Student: This site poses a mixed chemical problem. A greasy, partly aromatic surface sits beside positively charged side chains, a few acids, and strands whose backbone can still form hydrogen bonds. A binder has to cover the grease without stranding the charges. Here are the two sequences we start from.

Target, an M15 family metallopeptidase: MSLINEQAIFLRQMCNLIDYAEQHYATTGGELERTQAQHDANVKAGRSKATRSRHMDRCAIDLHFYQLNDGKFIEVTDKARLQNLGNYWKSLDPKNRWGGDWKNPFDPWHFERGVV

Starting binder, a 93-residue minibinder: DEDDDDDIEEKLFFLRRLQFVERQFEELEEILEDSKLKKRFEPEIDELEKMLKELEKFIKNFDSKDSREYFKLFAKIFKIMLKILDAIIDENQ

Backbone model:
């Protein structure tokens, strides 16, 4: 399957994930109250080979989830609260992997379409 | 004031969400450029560009009473993007 077709499938499934996640949390890429330039620099630096390689193929994304309460956004990062999102992501395709399943590093923001 | 801080936080969330969606739209445009379907979806791409520009103006004039409308507009954008993506994936099957 071509890389372009892999990217299209990933983007479609990411949109489905965001629609699902918004039933529970306010969802976006990047951190609130941080500059986009700081986030982009961290991604460009390639902090994890496996994670950064799938990002460079545009088959991975970092999403942040927030409990919305009267205009306040409290980020949710614990595995138990995000497990339903990880499970949903993996249900879409056997190639899909969630960083919340990982221990070194634990990466609950990371969603990817891996190589089977 | 605490109310002013909440408004700033909401505006920053929606601006961050807009930046994220704009990047996903750019990725969609690149995928579509490499497909046989570019000409077929020019009206939808033009609509998405217009919706994103209008949404940027709307969010920059932030009013917390509009929060439901911001979410509705983002949902409409994703719906159009999904329509295009479904067609690209079907064409490549």
């Amino acid at each position: 399957m071509s890389l372009i077709n892999e990217q299209a499938i990933f983007l479609r499934q990411m949109c489905n994930l965001i629609d699902y996640a918004e039933q529970h949390y306010a969802t976006t890429g990047g951190e609130l109250e941080r500059t986009q330039a700081q986030h982009d620099a961290n991604v460009k630096a390639g902090r994890s080979k496996a994670t950064r390689s799938r990002h460079m193929d545009r088959c991975a994304i970092d999403l942040h989830f927030y409990q919305l309460n009267d205009g306040k956004f409290i980020e949710v990062t614990d595995k138990a609260r995000l497990q339903n999102l990880g499970n949903y992501w993996k249900s879409l395709d056997p190639k899909n992997r969630w960083g919340g399943d990982w221990k070194n590093p634990f990466d609950p923001w990371h969603f990817e379409r891996g190589v089977v | 004031d605490e109310d002013d801080d909440d408004d700033i936080e909401e505006k920053l969330f929606f601006l961050r969400r807009l930046q994220f969606v704009e990047r996903q739209f750019e990725e969609l445009e690149e995928i579509l450029e490499d497909s046989k379907l570019k000409k077929r979806f020019e009206p939808e791409i033009d609509e998405l560009e217009k919706m994103l520009k209008e949404l940027e103006k709307f969010i920059k004039n932030f009013d917390s009473k509009d929060s439901r409308e911001y979410f509705k507009l983002f949902a409409k954008i994703f719906k159009i993007m999904l329509k295009i993506l479904d067609a690209i994936i079907d064409e490549n099957q």

Which parts of the binder face the target?

Tutor: Helix 1 and helix 3. On helix 1, the binder's F13 and F20 cover greasy surface, while R17 and E30 pair with the target's E22 and R58. On helix 3, F78, L82, L85 and I89 lie along the target's first helices. Everything we discuss, shapes and binding effects alike, is computed from modelled structures; nothing has been measured.

Student: The first trial makes two substitutions in helix 1, F13->L + R17->V. F13 sits among the target's A26, T27, T28, Y66 and F73. What happens?

Tutor: Together they are predicted to be strongly damaging, so the starting design remains the best design so far. L13 keeps only Y66 and F73. V17 still touches T28 but loses the salt bridge with the target's E22 and the hydrogen bonds to T27 and T28. A likely reason is that both new side chains are smaller, and valine has no charge to offer E22. The trial can't say which change costs more.

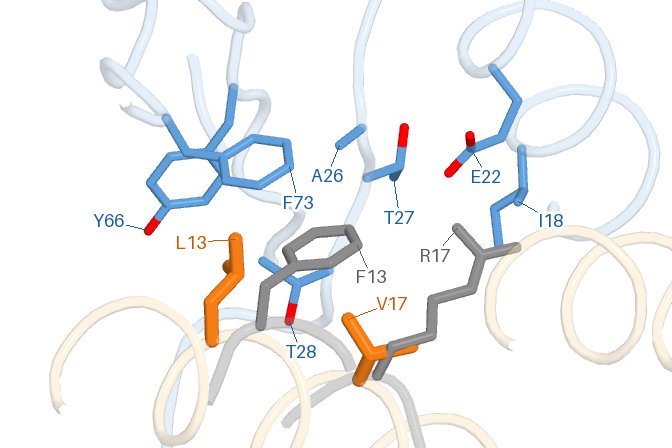
Close-up of F13->L + R17->V with the target's E22, T27, T28, Y66 and F73; the old side chains are gray, the new ones orange and the target's residues blue. In every panel, a dashed line is a polar contact in that particular model; a bond that most other predictions lack is treated as absent in the text.

Student: Next is R16->S, also on helix 1. The arginine lies against the target's T28 and G30. Does a short polar side chain do as well?

Tutor: About as well: the substitution is predicted to be neutral and isn't carried forward. S16 forms hydrogen bonds with the target's T28 and T35, a polar exchange that may make up for the arginine's lost reach. Elsewhere, the binder's D6 loses K72 and E30 loses its salt bridge with R58, so the level result probably hides gains and losses.

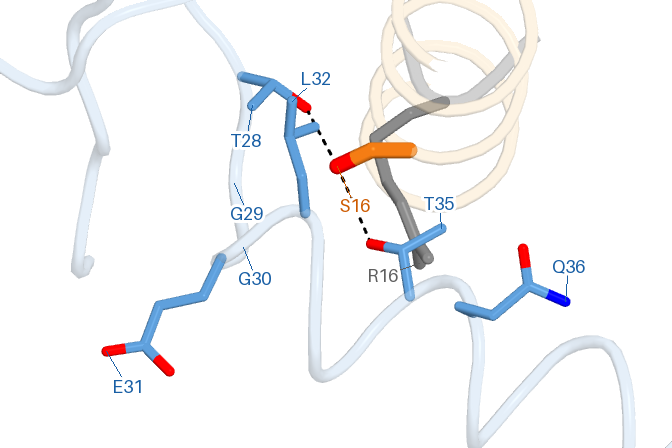
Close-up of R16->S with the target's T28, G30 and T35.

Student: Then L28->F, farther along helix 1. L28 only grazes the target's L11, so is there room for a larger ring?

Tutor: The prediction says no, by a wide margin: this is a far poorer predicted binder, and L28 stays. The model can't place the variant on the target with confidence, so there are no new contacts to read. Phenylalanine is bulkier than leucine and may crowd its surroundings, but the original's slight contact doesn't explain so large a loss.

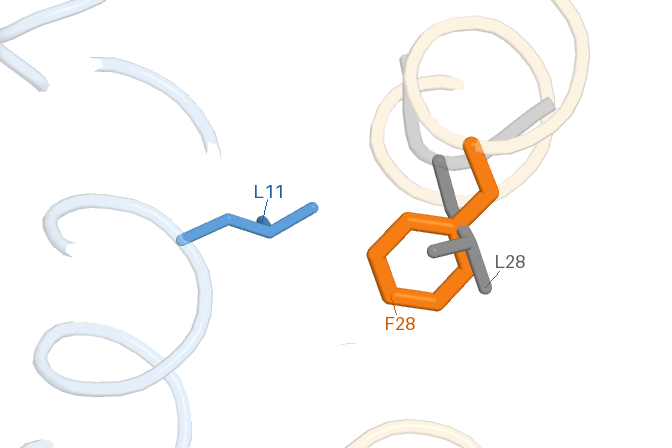
Close-up of L28->F, laid onto the earlier design's pose, with the target's L11.

Student: The next trial returns to F13 and puts an acid there, F13->E. What does a negative charge do in that spot?

Tutor: It is predicted to be highly deleterious, and the substitution is dropped. Again the variant has no trustworthy placement. The phenylalanine was surrounded by A26, T27, T28, Y66 and F73, and a charged side chain is probably a poor replacement beside two aromatic rings.

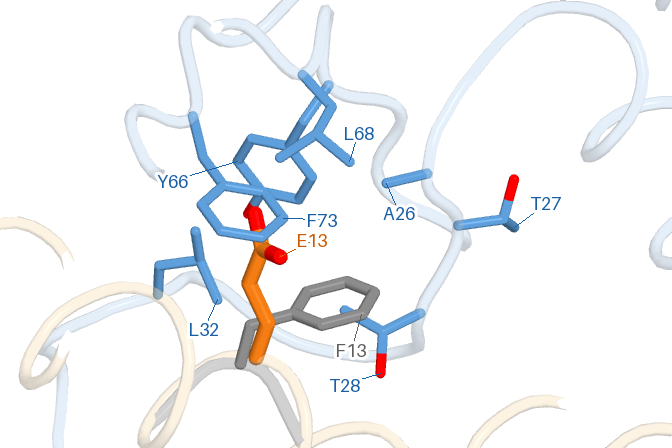
Close-up of F13->E, laid onto the earlier design's pose, with the target's A26, T27, T28, Y66 and F73.

Student: Now a charge reversal, E9->K. The glutamate's side chain hydrogen-bonds to the backbone of the target's F73 and rests against that residue. Can lysine take over?

Tutor: It scores below the best design so far, clearly though not drastically, so E9 remains. K9 makes no lasting contact with the target. The target's own K72 is nearby, so a second positive charge is probably unwelcome. The binder's R16 and D34 also lose their contacts with T28 and I4.

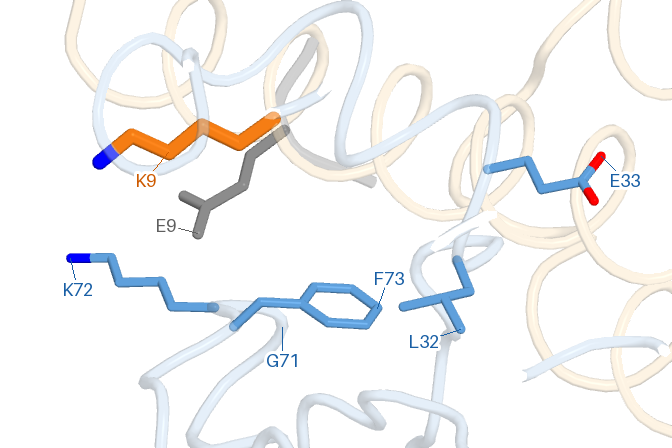
Close-up of E9->K with the target's G71, K72 and F73.

Student: The following trial pairs E2->Q + L28->F. E2 has no steady contact with the target, so does the pair behave differently from L28->F alone?

Tutor: No, it is also predicted to diminish binding severely, and neither substitution is kept. The model is unsure of the pose once more. L28->F gave a similarly large loss alone, so E2->Q at least fails to rescue it. The pair can't show what E2->Q does by itself.

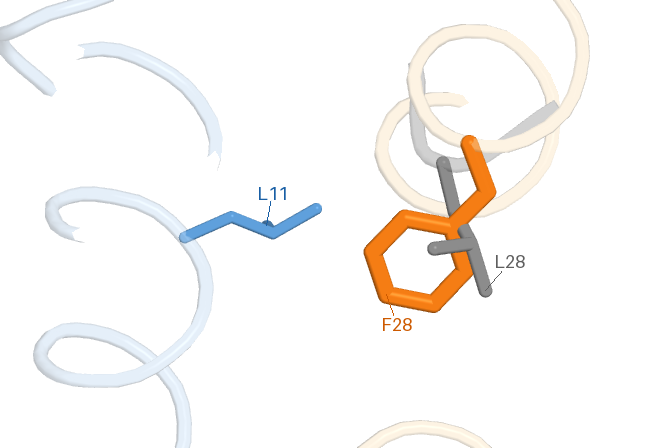
Close-up of L28->F from the paired trial, laid onto the earlier design's pose, with the target's L11.

Student: Next, E10->D keeps the charge and shortens the side chain. E10 touches the target's G71 and F73. Is that a gentle change?

Tutor: Not in the predictions, which rate it far below the best design so far; E10 stays. D10 still reaches F73 but no longer G71, and the shorter side chain may explain that. The effects spread along the helix: R16 loses T28, and E27 and E30 both lose R58. New contacts from the binder's F14 and F71 to F73 evidently don't compensate.

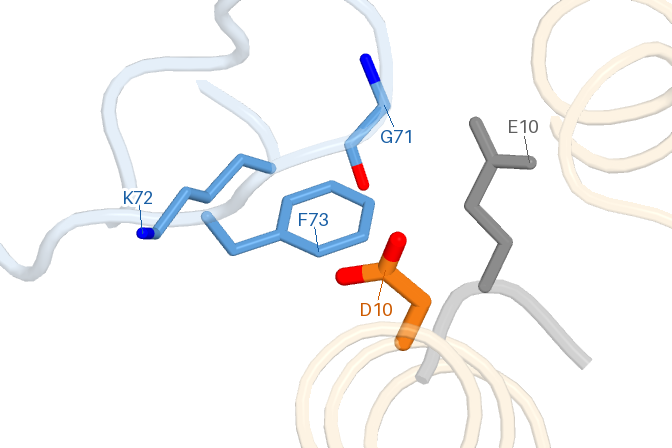
Close-up of E10->D with the target's G71, K72 and F73.

Student: Position 13 comes up again, this time with the ring kept: F13->Y + I88->T. I88 is on helix 3, just brushing the target's A8. Does tyrosine pass where leucine and glutamate were tried?

Tutor: The pair is a much poorer predicted binder, so both originals stay. Y13 gains hydrogen bonds to the target's E22 and to the backbone of T27, but loses contact with T28 and Y66. The added hydroxyl is polar and may suit this greasy spot badly, despite finding partners. T88 brushes A8 just as I88 did, though its share of the loss remains unknown.

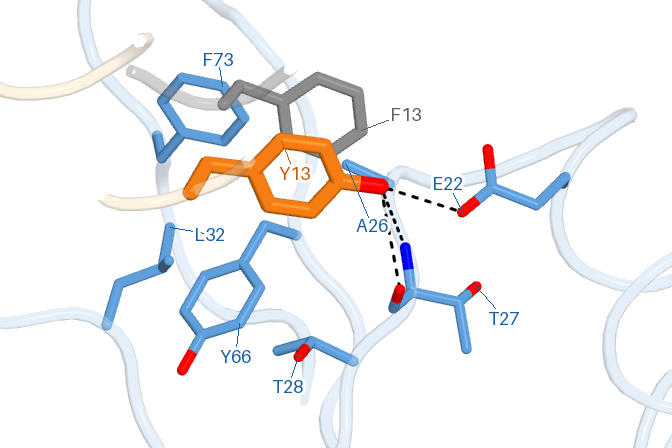
Close-up of F13->Y with the target's E22, A26, T27, T28, Y66 and F73.

Student: The next pair is E27->Q + L28->I. E27 lies against the target's R58, and the new residues are close in size to the old. What is the result?

Tutor: It is predicted to be deleterious, by a plain margin, and isn't adopted. The contacts don't explain why. Q27 keeps R58 and adds L11, I28 grazes L11 as before, and the binder's I31 gains I4. The one listed loss is R16's contact with T28.

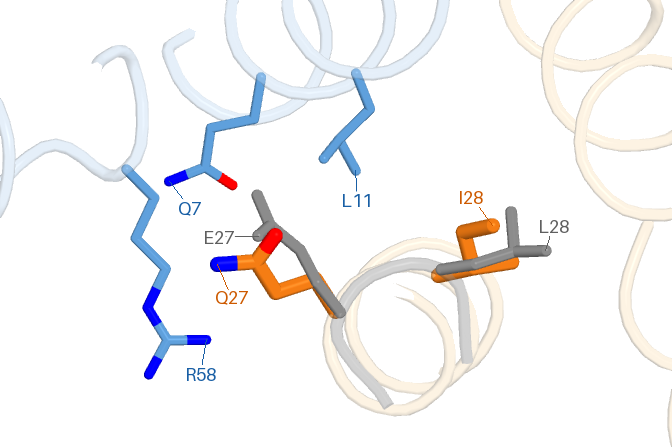
Close-up of E27->Q + L28->I with the target's Q7, L11 and R58.

Student: Position 27 again, now alone and with a large aromatic: E27->F. It gives up a negative charge beside the target's R58. Is that a bad trade?

Tutor: It is predicted to be advantageous, and this variant becomes the best design so far. F27 still lies against R58 and now also covers Q7 and L11. The broad, greasy ring probably uses this surface better than glutamate did, and E30 is still close by to pair with R58.

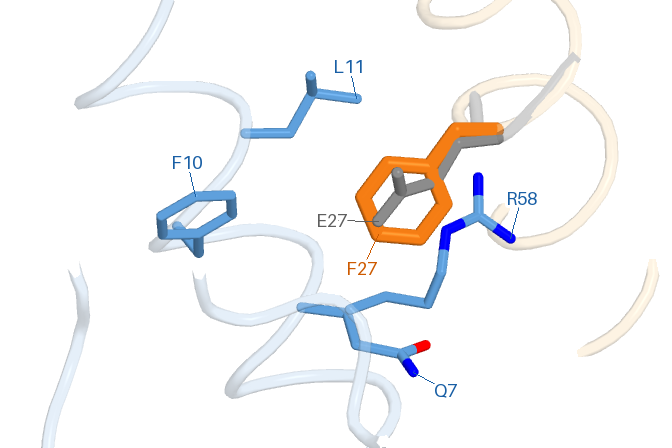
Close-up of E27->F with the target's Q7, L11 and R58.

Student: So F27 is carried forward. On top of it comes E10->Q + L82->M. E10 now touches the target's F73, and L82 on helix 3 sits against R12 and C15. What do these two do?

Tutor: The pair is predicted to boost binding, so both join F27 in the best design so far. Q10's side chain hydrogen-bonds to the backbone of the target's G71 and touches both G71 and F73. M82 keeps R12 and C15. Q10 is as long as glutamate but uncharged, which may suit this backbone contact. E9 loses its touch on F73. The visible gain is at Q10, but the two were never separated, so neither earns sole credit.

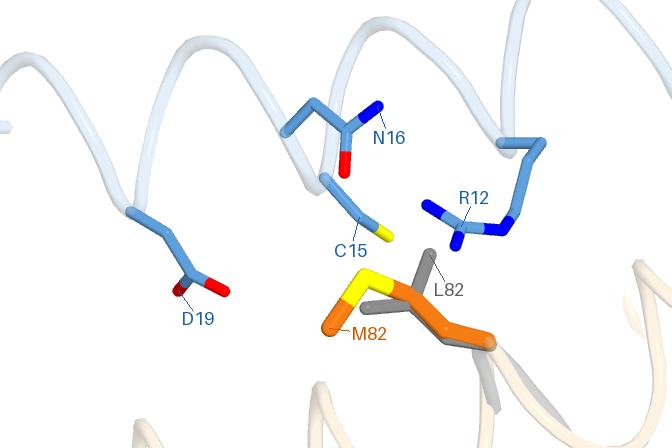
Close-up of L82->M with the target's R12 and C15.

Student: From that design, the next trial is L85->R on helix 3. L85 rests on the target's A8, L11 and R12. Could a long arginine work there?

Tutor: The prediction is strongly against it, and L85 stays. The variant has no reliable pose. Arginine would bring a positive charge close to the target's R12 and replace a greasy side chain that met A8 and L11, so repulsion and lost greasy contact are both plausible.

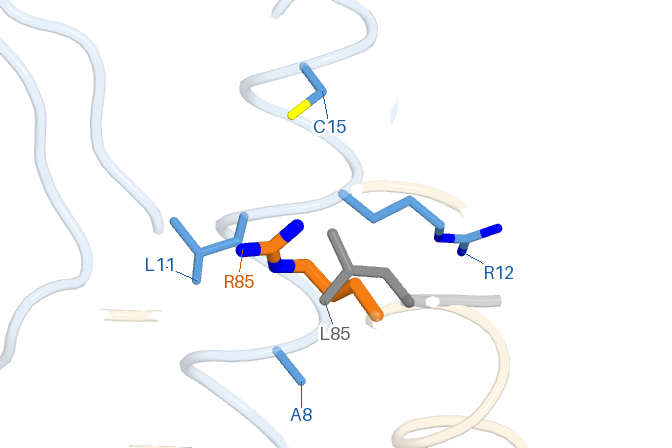
Close-up of L85->R with the target's A8, L11 and R12.

Student: Now two acids are neutralized, D6->S + E30->Q. In the current design D6 touches the target's G71 and forms a salt bridge with K72, while E30 has one with R58. Are those charges needed?

Tutor: Apparently not both at full strength: the pair is tolerated, landing about level, and the best design so far is unchanged. S6 makes a side-chain hydrogen bond to the backbone of G71, while Q30 only grazes R58. That new polar contact may offset part of the lost charge pairing. With two changes at once, a small gain at one site could mask a loss at the other.

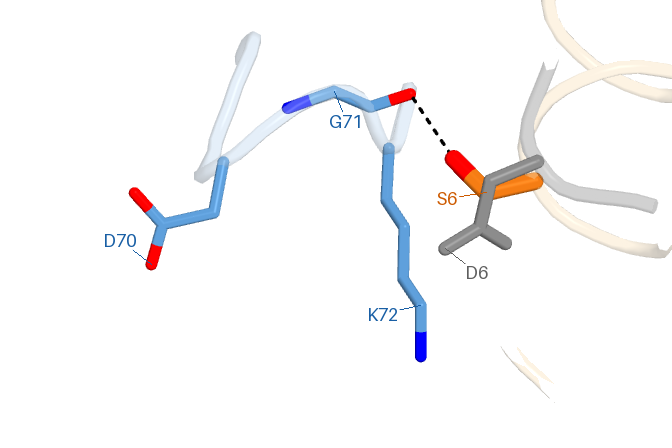
Close-up of D6->S with the target's D70, G71 and K72.

Student: Next is E2->I + F27->R. This removes the aromatic at position 27 and sets an arginine near the target's R58. Does it undo the earlier gain?

Tutor: Surprisingly, it is predicted to be roughly neutral, and F27 is retained. R27 loses Q7, L11 and L32 and places like charge beside R58, which ought to be unfavorable. E9 gains contact with the target's K72, but that hardly settles the matter. I2 has no steady contact, and its effect can't be separated, so the contacts leave this result unexplained.

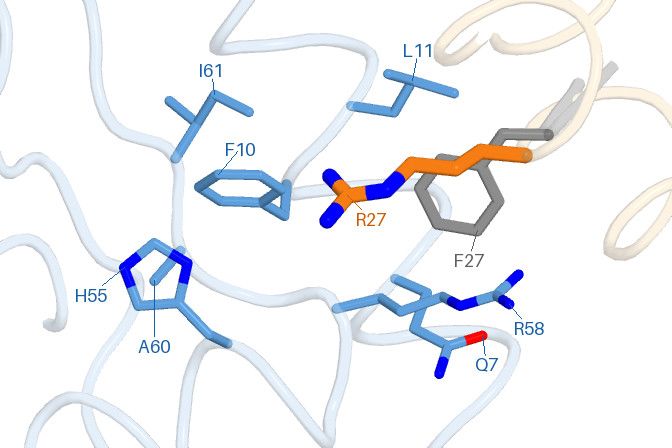
Close-up of F27->R with the target's Q7, L11 and R58.

Student: Then R17->Q. In the best design so far, R17 has a salt bridge with the target's E22 and a side-chain hydrogen bond to the backbone of T27. How much does the charge matter?

Tutor: Little, it seems: the variant scores about even, so R17 stays. Q17 loses the salt bridge but keeps the hydrogen bond to T27, as a polar side chain can. Other contacts shift too. The binder's K79 pairs with the target's D19 and F74 reaches I18 and E22, while F13, F20 and F27 each lose one contact.

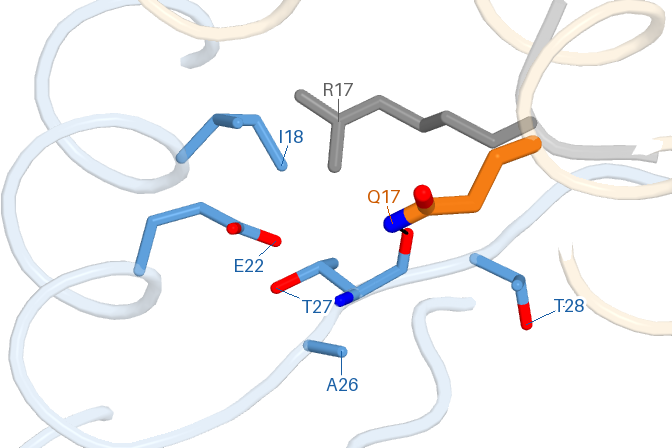
Close-up of R17->Q with the target's E22, A26, T27 and T28.

Student: Position 13 returns with a small polar residue, F13->N. Is asparagine any easier to accommodate?

Tutor: It is still a poorer predicted binder, by a plain margin, and F13 is kept. N13 holds on to F73 but loses A26, T27, T28 and Y66. A small polar side chain probably can't cover that greasy surface. D6 also loses its salt bridge with the target's K72, although E9 gains contact there.

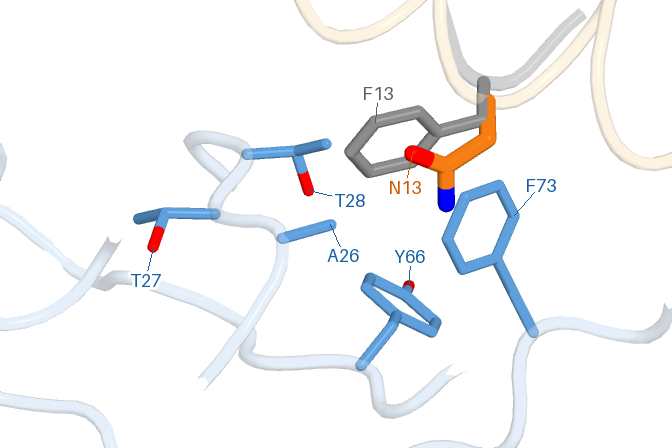
Close-up of F13->N with the target's A26, T27, T28, Y66 and F73.

Student: The next trial adds two aromatics, E30->W + L85->Y. An aromatic did well at position 27, so do they help here?

Tutor: They are predicted to be severely damaging together, and both are rejected. W30 gives up the salt bridge with R58 for contact with Q7 and R58. Y85 keeps L11 and R12 but loses A8. Nearby, I31 loses A8 and F78 loses C15. The larger side chains may disturb the fit between the helices and the target, but the blame can't be divided.

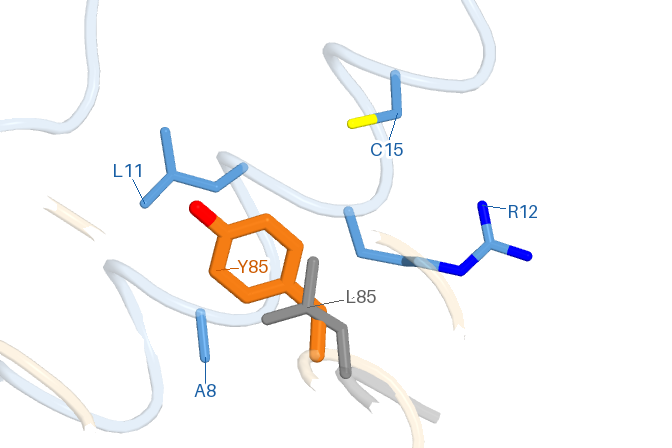
Close-up of L85->Y with the target's A8, L11, R12 and C15.

Student: That was the last trial. Where does the design end up?

Tutor: The overall best carries E10->Q, E27->F and L82->M, and is predicted to bind better than the starting design, with a confidently modelled interface.

Final binder: DEDDDDDIEQKLFFLRRLQFVERQFEFLEEILEDSKLKKRFEPEIDELEKMLKELEKFIKNFDSKDSREYFKLFAKIFKIMMKILDAIIDENQ

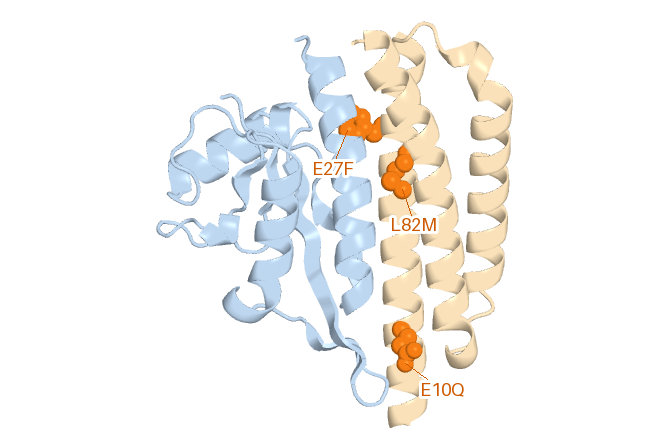
The whole final complex, with the target pale blue, the binder pale orange and the side chains that differ from the start shown as orange spheres.

Student: What, then, does this target want from a binder?

Tutor: The predictions favor a greasy core with polar contacts around it. Position 13 is the clearest case: keep phenylalanine against A26, T27, T28, Y66 and F73. Glutamate and asparagine alone were worse there, and leucine and tyrosine failed in pairs. On helix 3, keep leucine at 85 against A8, L11 and R12. Arginine there was very damaging, and tyrosine did badly alongside another change.

Position 10 seems to want a side chain long enough to reach G71. Aspartate was too costly, while glutamine came with a gain it shares with methionine at 82. At position 27, phenylalanine is favored over glutamate, though arginine, tested with a second change, came out level, so an aromatic isn't strictly required.

Some charges look negotiable. R17 can become glutamine, but valine there was part of a badly losing pair, so a polar side chain is the safer choice. R16 can become serine, and D6 and E30 tolerated being neutralized together. Avoid lysine at position 9, near K72, and phenylalanine at position 28, even though L28 hardly meets the target. That last case is a useful caution: a small contact doesn't mean a position is free to change.